The binder, an antibody Fv, covers a surface of the Anaerofustis ribosomal silencing factor RsfS where strands meet helices, with aromatic and aliphatic side chains bordered by loops and charged residues. All structures and outcomes here come from computation, so each statement about binding is a prediction rather than a measurement.

Target: MNYKEKTQFFIDLLEEKKLTNIYAVDVTDLTAEANTFIIATAGSDRQAKSVCEFIEEKAEEEGLYTSGKEGVELSKWILLDYGDIVIHIFLKDERDFYNLERLWQDGKIIKE

Starting binder: VH: QITLKESGPTLVKPTQTLTLTCTVSGFSKIHLPRHWIRQPPGKALEWLGVIDPLGRVDYNAAFMSRLTITKDNSKNQVVLTMNNMDPVDTATYYCARIDLETGELAYWGQGTLVTVSS VL: DIQMTQSPSSLSASVGDRVTITCKASQDVGYKFAWYQQKPGKAPKLLIYDVSNLATGVPDRFSGSGYGTDFTFTISSLQPEDIATYFCQQYKEFPITFGQGTKLEIK

In silico complex, binder last:
Amino acid sequence: MNYKEKTQFFIDLLEEKKLTNIYAVDVTDLTAEANTFIIATAGSDRQAKSVCEFIEEKAEEEGLYTSGKEGVELSKWILLDYGDIVIHIFLKDERDFYNLERLWQDGKIIKE
Amino acid sequence: QITLKESGPTLVKPTQTLTLTCTVSGFSKIHLPRHWIRQPPGKALEWLGVIDPLGRVDYNAAFMSRLTITKDNSKNQVVLTMNNMDPVDTATYYCARIDLETGELAYWGQGTLVTVSS
Amino acid sequence: DIQMTQSPSSLSASVGDRVTITCKASQDVGYKFAWYQQKPGKAPKLLIYDVSNLATGVPDRFSGSGYGTDFTFTISSLQPEDIATYFCQQYKEFPITFGQGTKLEIK
């Protein structure tokens, strides 16, 4: 899978698990560290944790493994780093405070 | 282990521009927000601003007229630039990152003391 | 901006004493509130987040309580290594703001 196919694969998984406000941006021209940045909101810490496990299971079936993850224990804000694709899963309060999608300068919006 | 380190000059003359660099190492080097905070000697901490992974910045309004925060993606660095330095800007400058498990600033650099004097 | 006001500004106590520090926010911050310890020449260390949750590795002699605008920090039995300045912080909204600090000394 190229990074655009990976992006759609992860978006589809997030939608299947009914995460909300899924936002994806192509950042290839902004950084060498990733191609796509994906943000989604979970309704609860239990949902966020369950989705994280689901994403990892489905990604492994495609031969995709995280290079790192953080925040899974309390699941208020989870970061999943797949190299080309970086995924943030937030609870609403944490997302609202940082408002990461507020200004998407120079990025190409894939999904909003 | 996540490590943050501030680097730059320790002595600046009044009216000069300060440039400080925060280098992060460890997991998720540039994919999480980085904060700049300063502490004048014997005084309270002052939050300066935060830069997100996509380069957007929230500034403290008290400083925003002379403060710029940028990132250098190629070097895993966040850069603070403050124009027109004055002796009242003498402080220890810290960069910090949120701990995703607590939602609070738990990862701090050691700080760098910047003295502004003739 | 939300102002954070601590009381007292300094405190002297003996080893084993119960120590209490208070913090008042100028606006309702709910549970978006933390306590930090800072030793001379060192960066701040997070002790308590969301009012009452101990950060990893923090001894249970430290505790916090409160909600909204009024918050309390307690050391149940003061130890020699607790000499530091303690300060509160709100993160309800930007700019993040901190209390002026309480300097704690051992008699």

Binder residues carry H: or L: for the heavy or light chain, numbered sequentially along each; unprefixed residues are the target's. Each mutant is built on and compared with the current lead, initially the starting binder.

H:E101, in CDR-H3, hydrogen-bonds to the backbone of G71, V72, E73 and L74. Judge the H:E101F mutant: does predicted binding drop? Yes, it drops sharply. Phenylalanine rests against E73 and L74 but makes none of those bonds. This loop probably suits a carboxylate better than a bulky nonpolar ring.

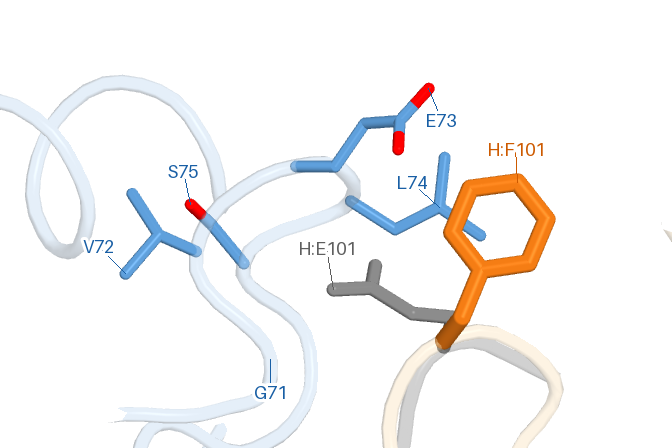
H:E101F beside the G71–S75 loop, with the old side chain gray, the new one orange and target residues blue. Dashes in these pictures mark polar contacts in a single prediction; the text counts only contacts that most of the models share.

H:I30 touches E33, H:V50 grazes Y98, and L:Y49 lies against L74. In what direction, if any, would H:I30M/H:V50Y/L:Y49K move binding? In the prediction, it stays put. Methionine keeps the E33 contact and tyrosine packs against Y98, while lysine hardly reaches L74 and a salt bridge to R102 disappears. Gains and losses may cancel.

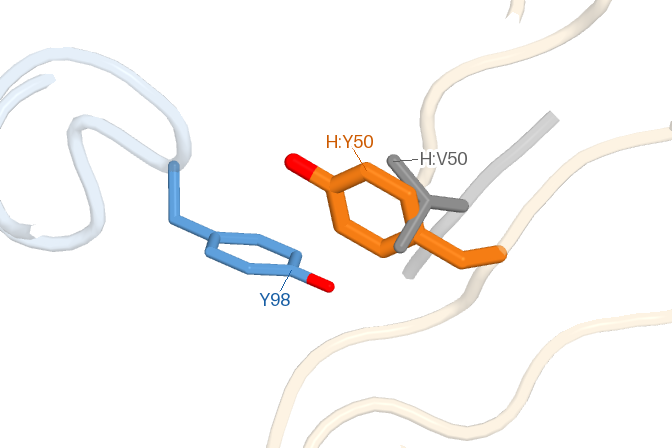
H:V50Y beside Y98.

Consider H:E101D, which shortens the glutamate bonded to the G71–L74 backbone. Does it raise, lower, or preserve binding? It is predicted to preserve it. Aspartate touches G71 and keeps a hydrogen bond to the E73 backbone. A small acidic group seems sufficient here, even without glutamate's full network.

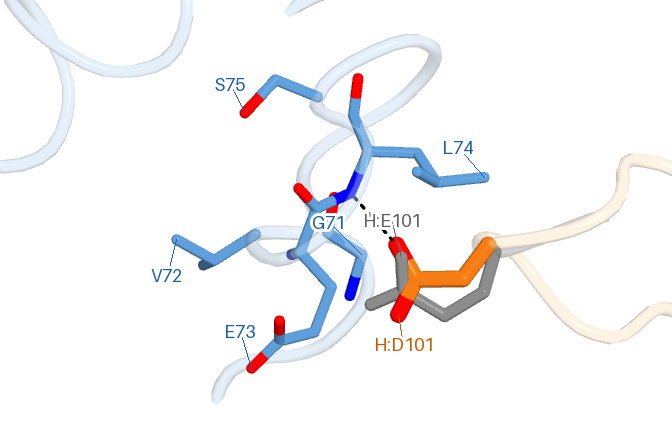
H:E101D beside the G71–S75 loop.

H:D58, in CDR-H2, forms a salt bridge with R102. Does H:D58V reduce binding? No, computed binding holds. Valine makes no lasting target contact, and H:R56 also slips off R102. The bridge probably contributes little, as is common when water competes for both charges.

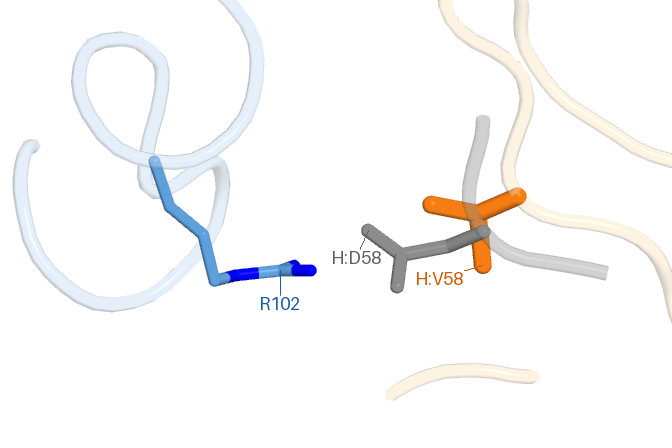
H:D58V near R102.

H:F27 lies across G68, K69, E70, L79 and D81, H:V57 skims R102, and L:Y49 meets L74. Does the H:F27L/H:V57W/L:Y49F mutant bind more tightly than the current lead? No, predicted binding is essentially unchanged. Leucine only brushes S67, tryptophan finds no stable partner, and phenylalanine retains L74. Despite its breadth, the H:F27 contact appears dispensable.

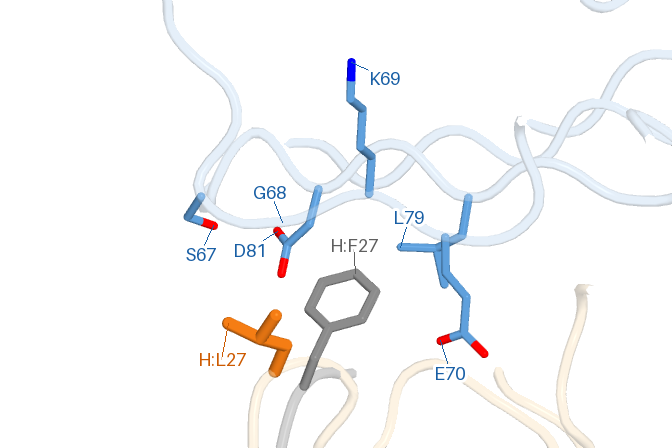
H:F27L with S67–E70, L79 and D81.

H:D99 sits near the like-charged E70, H:E101 bonds to the G71–L74 backbone, and L:F94 rests on F97 and Y98. Is H:D99S/H:E101D/L:F94W something you would regret ordering? No, it improves predicted binding, and all three mutations enter the current lead. Tryptophan keeps both aromatic contacts and adds a hydrogen bond to the F97 backbone, which a phenylalanine ring cannot donate. Serine removes a negative charge near E70, although H:D101, bonded to the G71 backbone, now approaches that acid. Since H:E101D alone is neutral, the other mutations are likelier contributors, but neither is isolated.

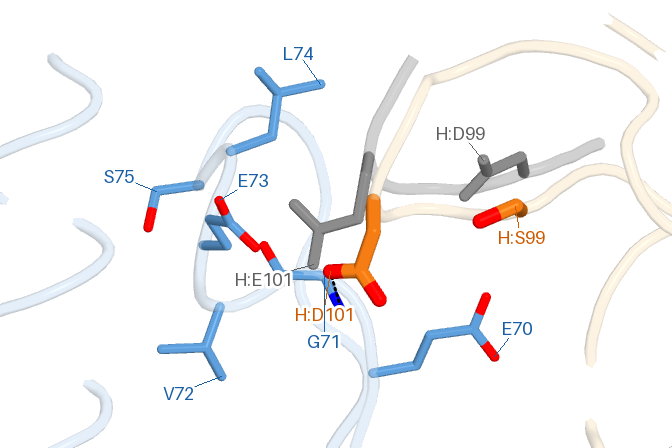
H:E101D and H:D99S along E70–S75.

H:L32, in CDR-H1, nestles against the strand residues W77 and L79. Judge the H:L32W mutant: does binding drop? Yes, it is predicted to drop steeply. Tryptophan keeps L79 but trades W77 for E70, and neighbouring H:H31 loses F37. The ring is probably too large for this hydrophobic spot.

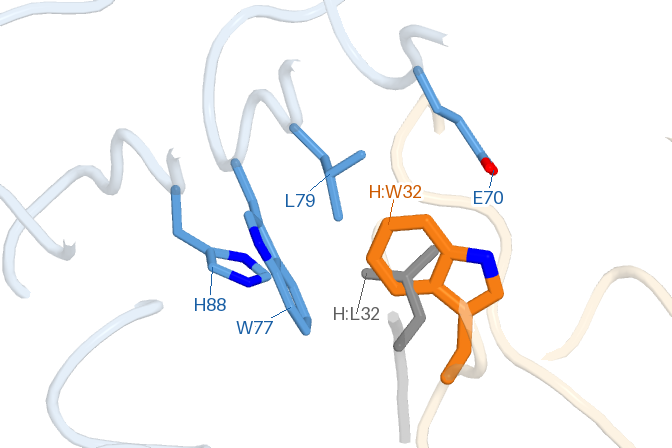
H:L32W among E70, W77, L79 and H88.

H:G103, in CDR-H3, only just reaches L74. Which way, if any, would H:G103M move predicted binding? Upward, and the mutation joins the current lead. Methionine packs against L74, K76, W77 and E94; elsewhere, L:K32 gains a salt bridge with D93 and L:Y91 meets F97. The flexible nonpolar side chain likely fills space that glycine leaves empty.

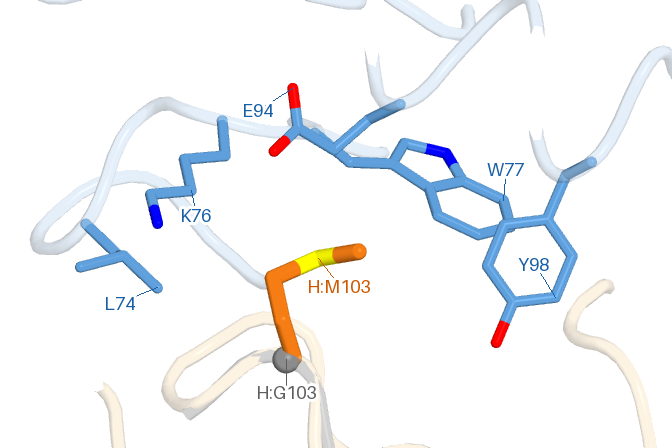
H:G103M among L74, K76, W77, E94 and Y98.

Consider H:S28G/H:I30L/H:G55D, at positions with no persistent target contact in the current lead. Does it raise, lower, or preserve modelled binding? It preserves it. H:G28 and H:L30 remain unengaged, while H:D55 meets W104. A salt bridge forms between H:K29 and E33 as the one to D93 disappears, perhaps an even exchange.

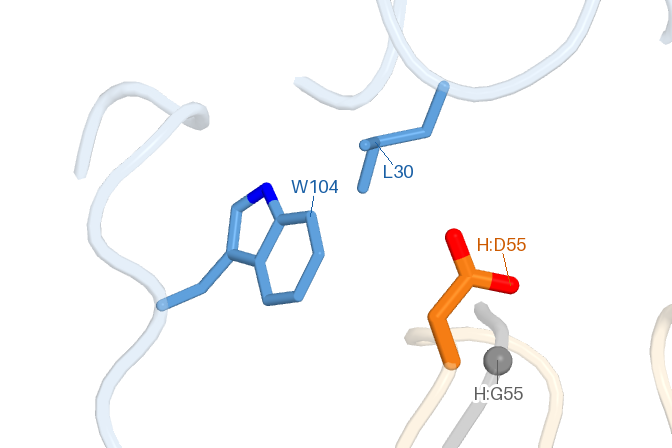
H:G55D with the target's L30 and W104.

H:P53, in CDR-H2, sits against F37. Does H:P53M reduce binding? No, binding is expected to hold. Methionine keeps F37 and also reaches the target's L100. The extra packing may be offset by the loss of proline's rigidity.

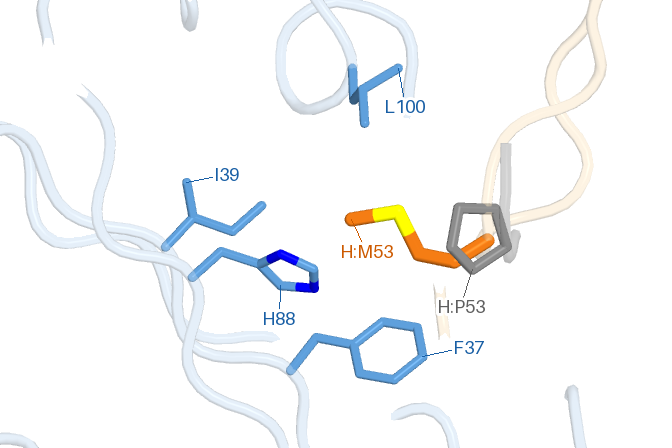
H:P53M with the target's F37, I39, H88 and L100.

H:K29, H:S99 and L:E93 make only glancing contact with D81, E70 and F97, respectively. Does the H:K29R/H:S99D/L:E93K mutant bind more tightly than the current lead? No, computed binding is about the same. Arginine and lysine remain marginal. H:D99 again puts a negative charge near E70, while H:D101 leaves that acid and bonds to the V72 backbone. Tolerance of this reversal suggests, without proving, that L:F94W matters more than H:D99S in their shared gain.

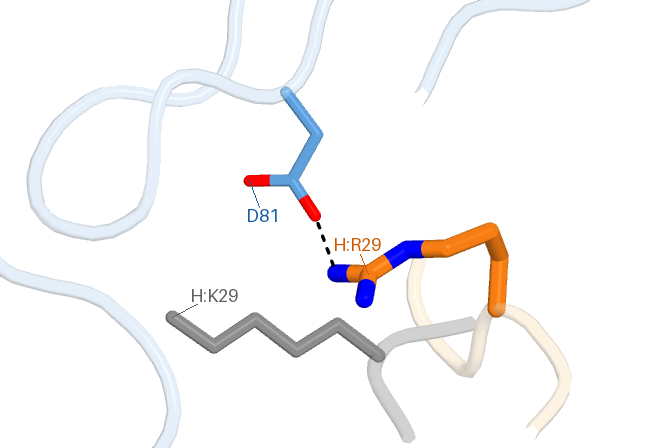
H:K29R near D81, with the old binder laid onto the new pose.

H:K29 grazes D81, H:R97 forms a salt bridge with E70, and L:W94 contacts F97 and Y98 while bonding to the F97 backbone. Would you regret ordering H:K29H/H:R97N/L:W94L? Probably; predicted binding gets worse. Histidine hydrogen-bonds to E70, but asparagine loses the bridge, and leucine retains only packing against F97. Either loss could be responsible.

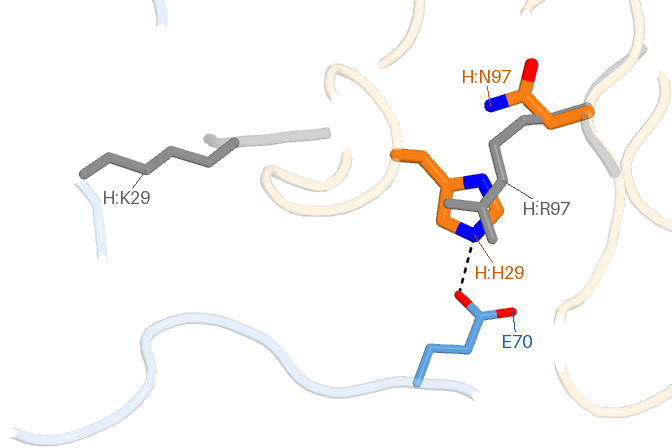
H:K29H and H:R97N near E70, with the old binder laid onto the new pose.

H:K29 brushes D81, H:L32 contacts W77 and L79, and H:D52 touches the target's L100. Judge the H:K29R/H:L32V/H:D52N mutant: does binding drop? No, it holds steady in the prediction. Valine scarcely reaches L79, but arginine pairs with E33 and asparagine adds a hydrogen bond to the target's L100 backbone. A smaller aliphatic residue may be tolerable, or the new polar contacts may compensate.

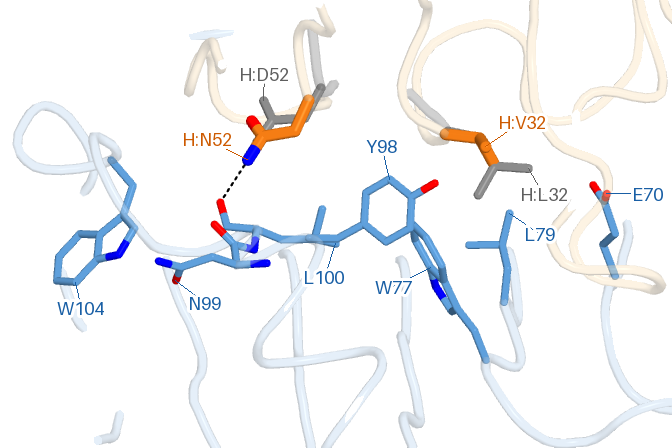
H:D52N and H:L32V with target residues including W77, L79 and L100.

H:L32 rests on W77 and L79, H:H35 lightly touches Y98, and L:D50 forms a salt bridge with K76. In what direction, if any, would H:L32D/H:H35F/L:D50Y move modelled binding? Downward. Aspartate loses the strand contacts, phenylalanine meets Y98, and tyrosine lies against K76 without pairing charges. Placing a charge by the hydrophobic patch and breaking the bridge are both plausible causes.

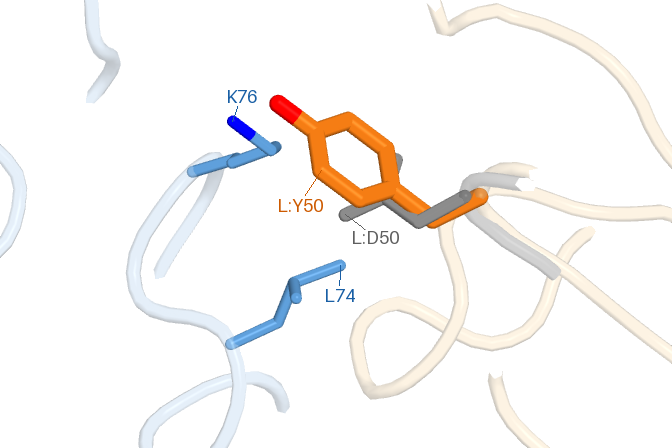
L:D50Y beside L74 and K76.

Consider H:L100I, at a CDR-H3 leucine that contacts E70 and W77 and hydrogen-bonds to E70 through its own backbone. Does it raise, lower, or preserve binding? It lowers predicted binding. Isoleucine keeps those interactions and adds G71, I78 and L79, although H:H31 loses F37. The contacts do not readily explain the decline; branching nearer the backbone might strain the loop.

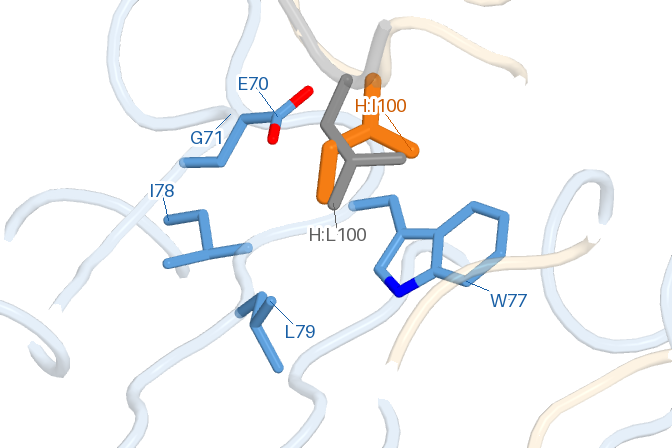
H:L100I among E70, G71 and W77–L79.

H:L32 touches W77 and L79, H:L100 touches E70 and W77, and L:W94 engages F97 and Y98. Does H:L32V/H:L100W/L:W94S reduce binding? Yes, it greatly reduces predicted binding. The model cannot place this mutant reliably, so its contacts are unknown. Crowding near W77 and losing the ring beside F97 are possible reasons, but no single mutation can be blamed.

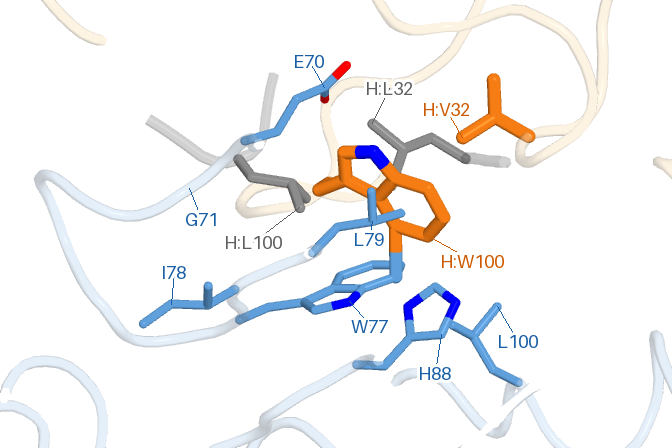
H:L100W and H:L32V with target residues including E70, W77 and L79.

The best design overall carries H:D99S/H:E101D/H:G103M/L:F94W. It has a confidently modelled interface and is predicted to bind far better than the starting binder.

Its sequence: VH: QITLKESGPTLVKPTQTLTLTCTVSGFSKIHLPRHWIRQPPGKALEWLGVIDPLGRVDYNAAFMSRLTITKDNSKNQVVLTMNNMDPVDTATYYCARISLDTMELAYWGQGTLVTVSS VL: DIQMTQSPSSLSASVGDRVTITCKASQDVGYKFAWYQQKPGKAPKLLIYDVSNLATGVPDRFSGSGYGTDFTFTISSLQPEDIATYFCQQYKEWPITFGQGTKLEIK

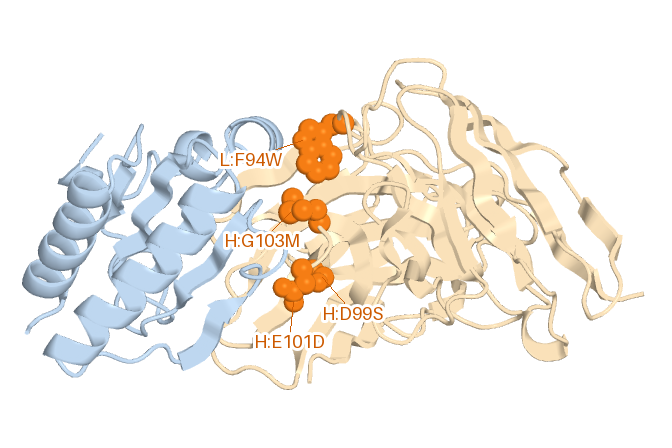
The whole final complex, with the target pale blue, the binder pale orange and side chains that differ from the start as orange spheres.

The predictions favor well-fitted nonpolar side chains around W77, L79, F97 and Y98. That means leucine at H:32 and H:100, methionine at H:103 (the only gain traced to a single mutation), and probably tryptophan at L:94 for its combination of packing and hydrogen bonding. At H:101, they favor either aspartate or glutamate facing the G71–L74 backbone. Keeping H:R97 opposite E70 and L:D50 opposite K76 is prudent, although neither is tested alone.

They disfavor a bulky ring at H:32 or H:101, isoleucine at H:100, and possibly a charge at H:32. Positions H:27, H:53 and H:58 appear more forgiving. On this surface, extra contacts alone do not ensure better predicted binding: the shape and chemistry of each side chain must suit the place it occupies.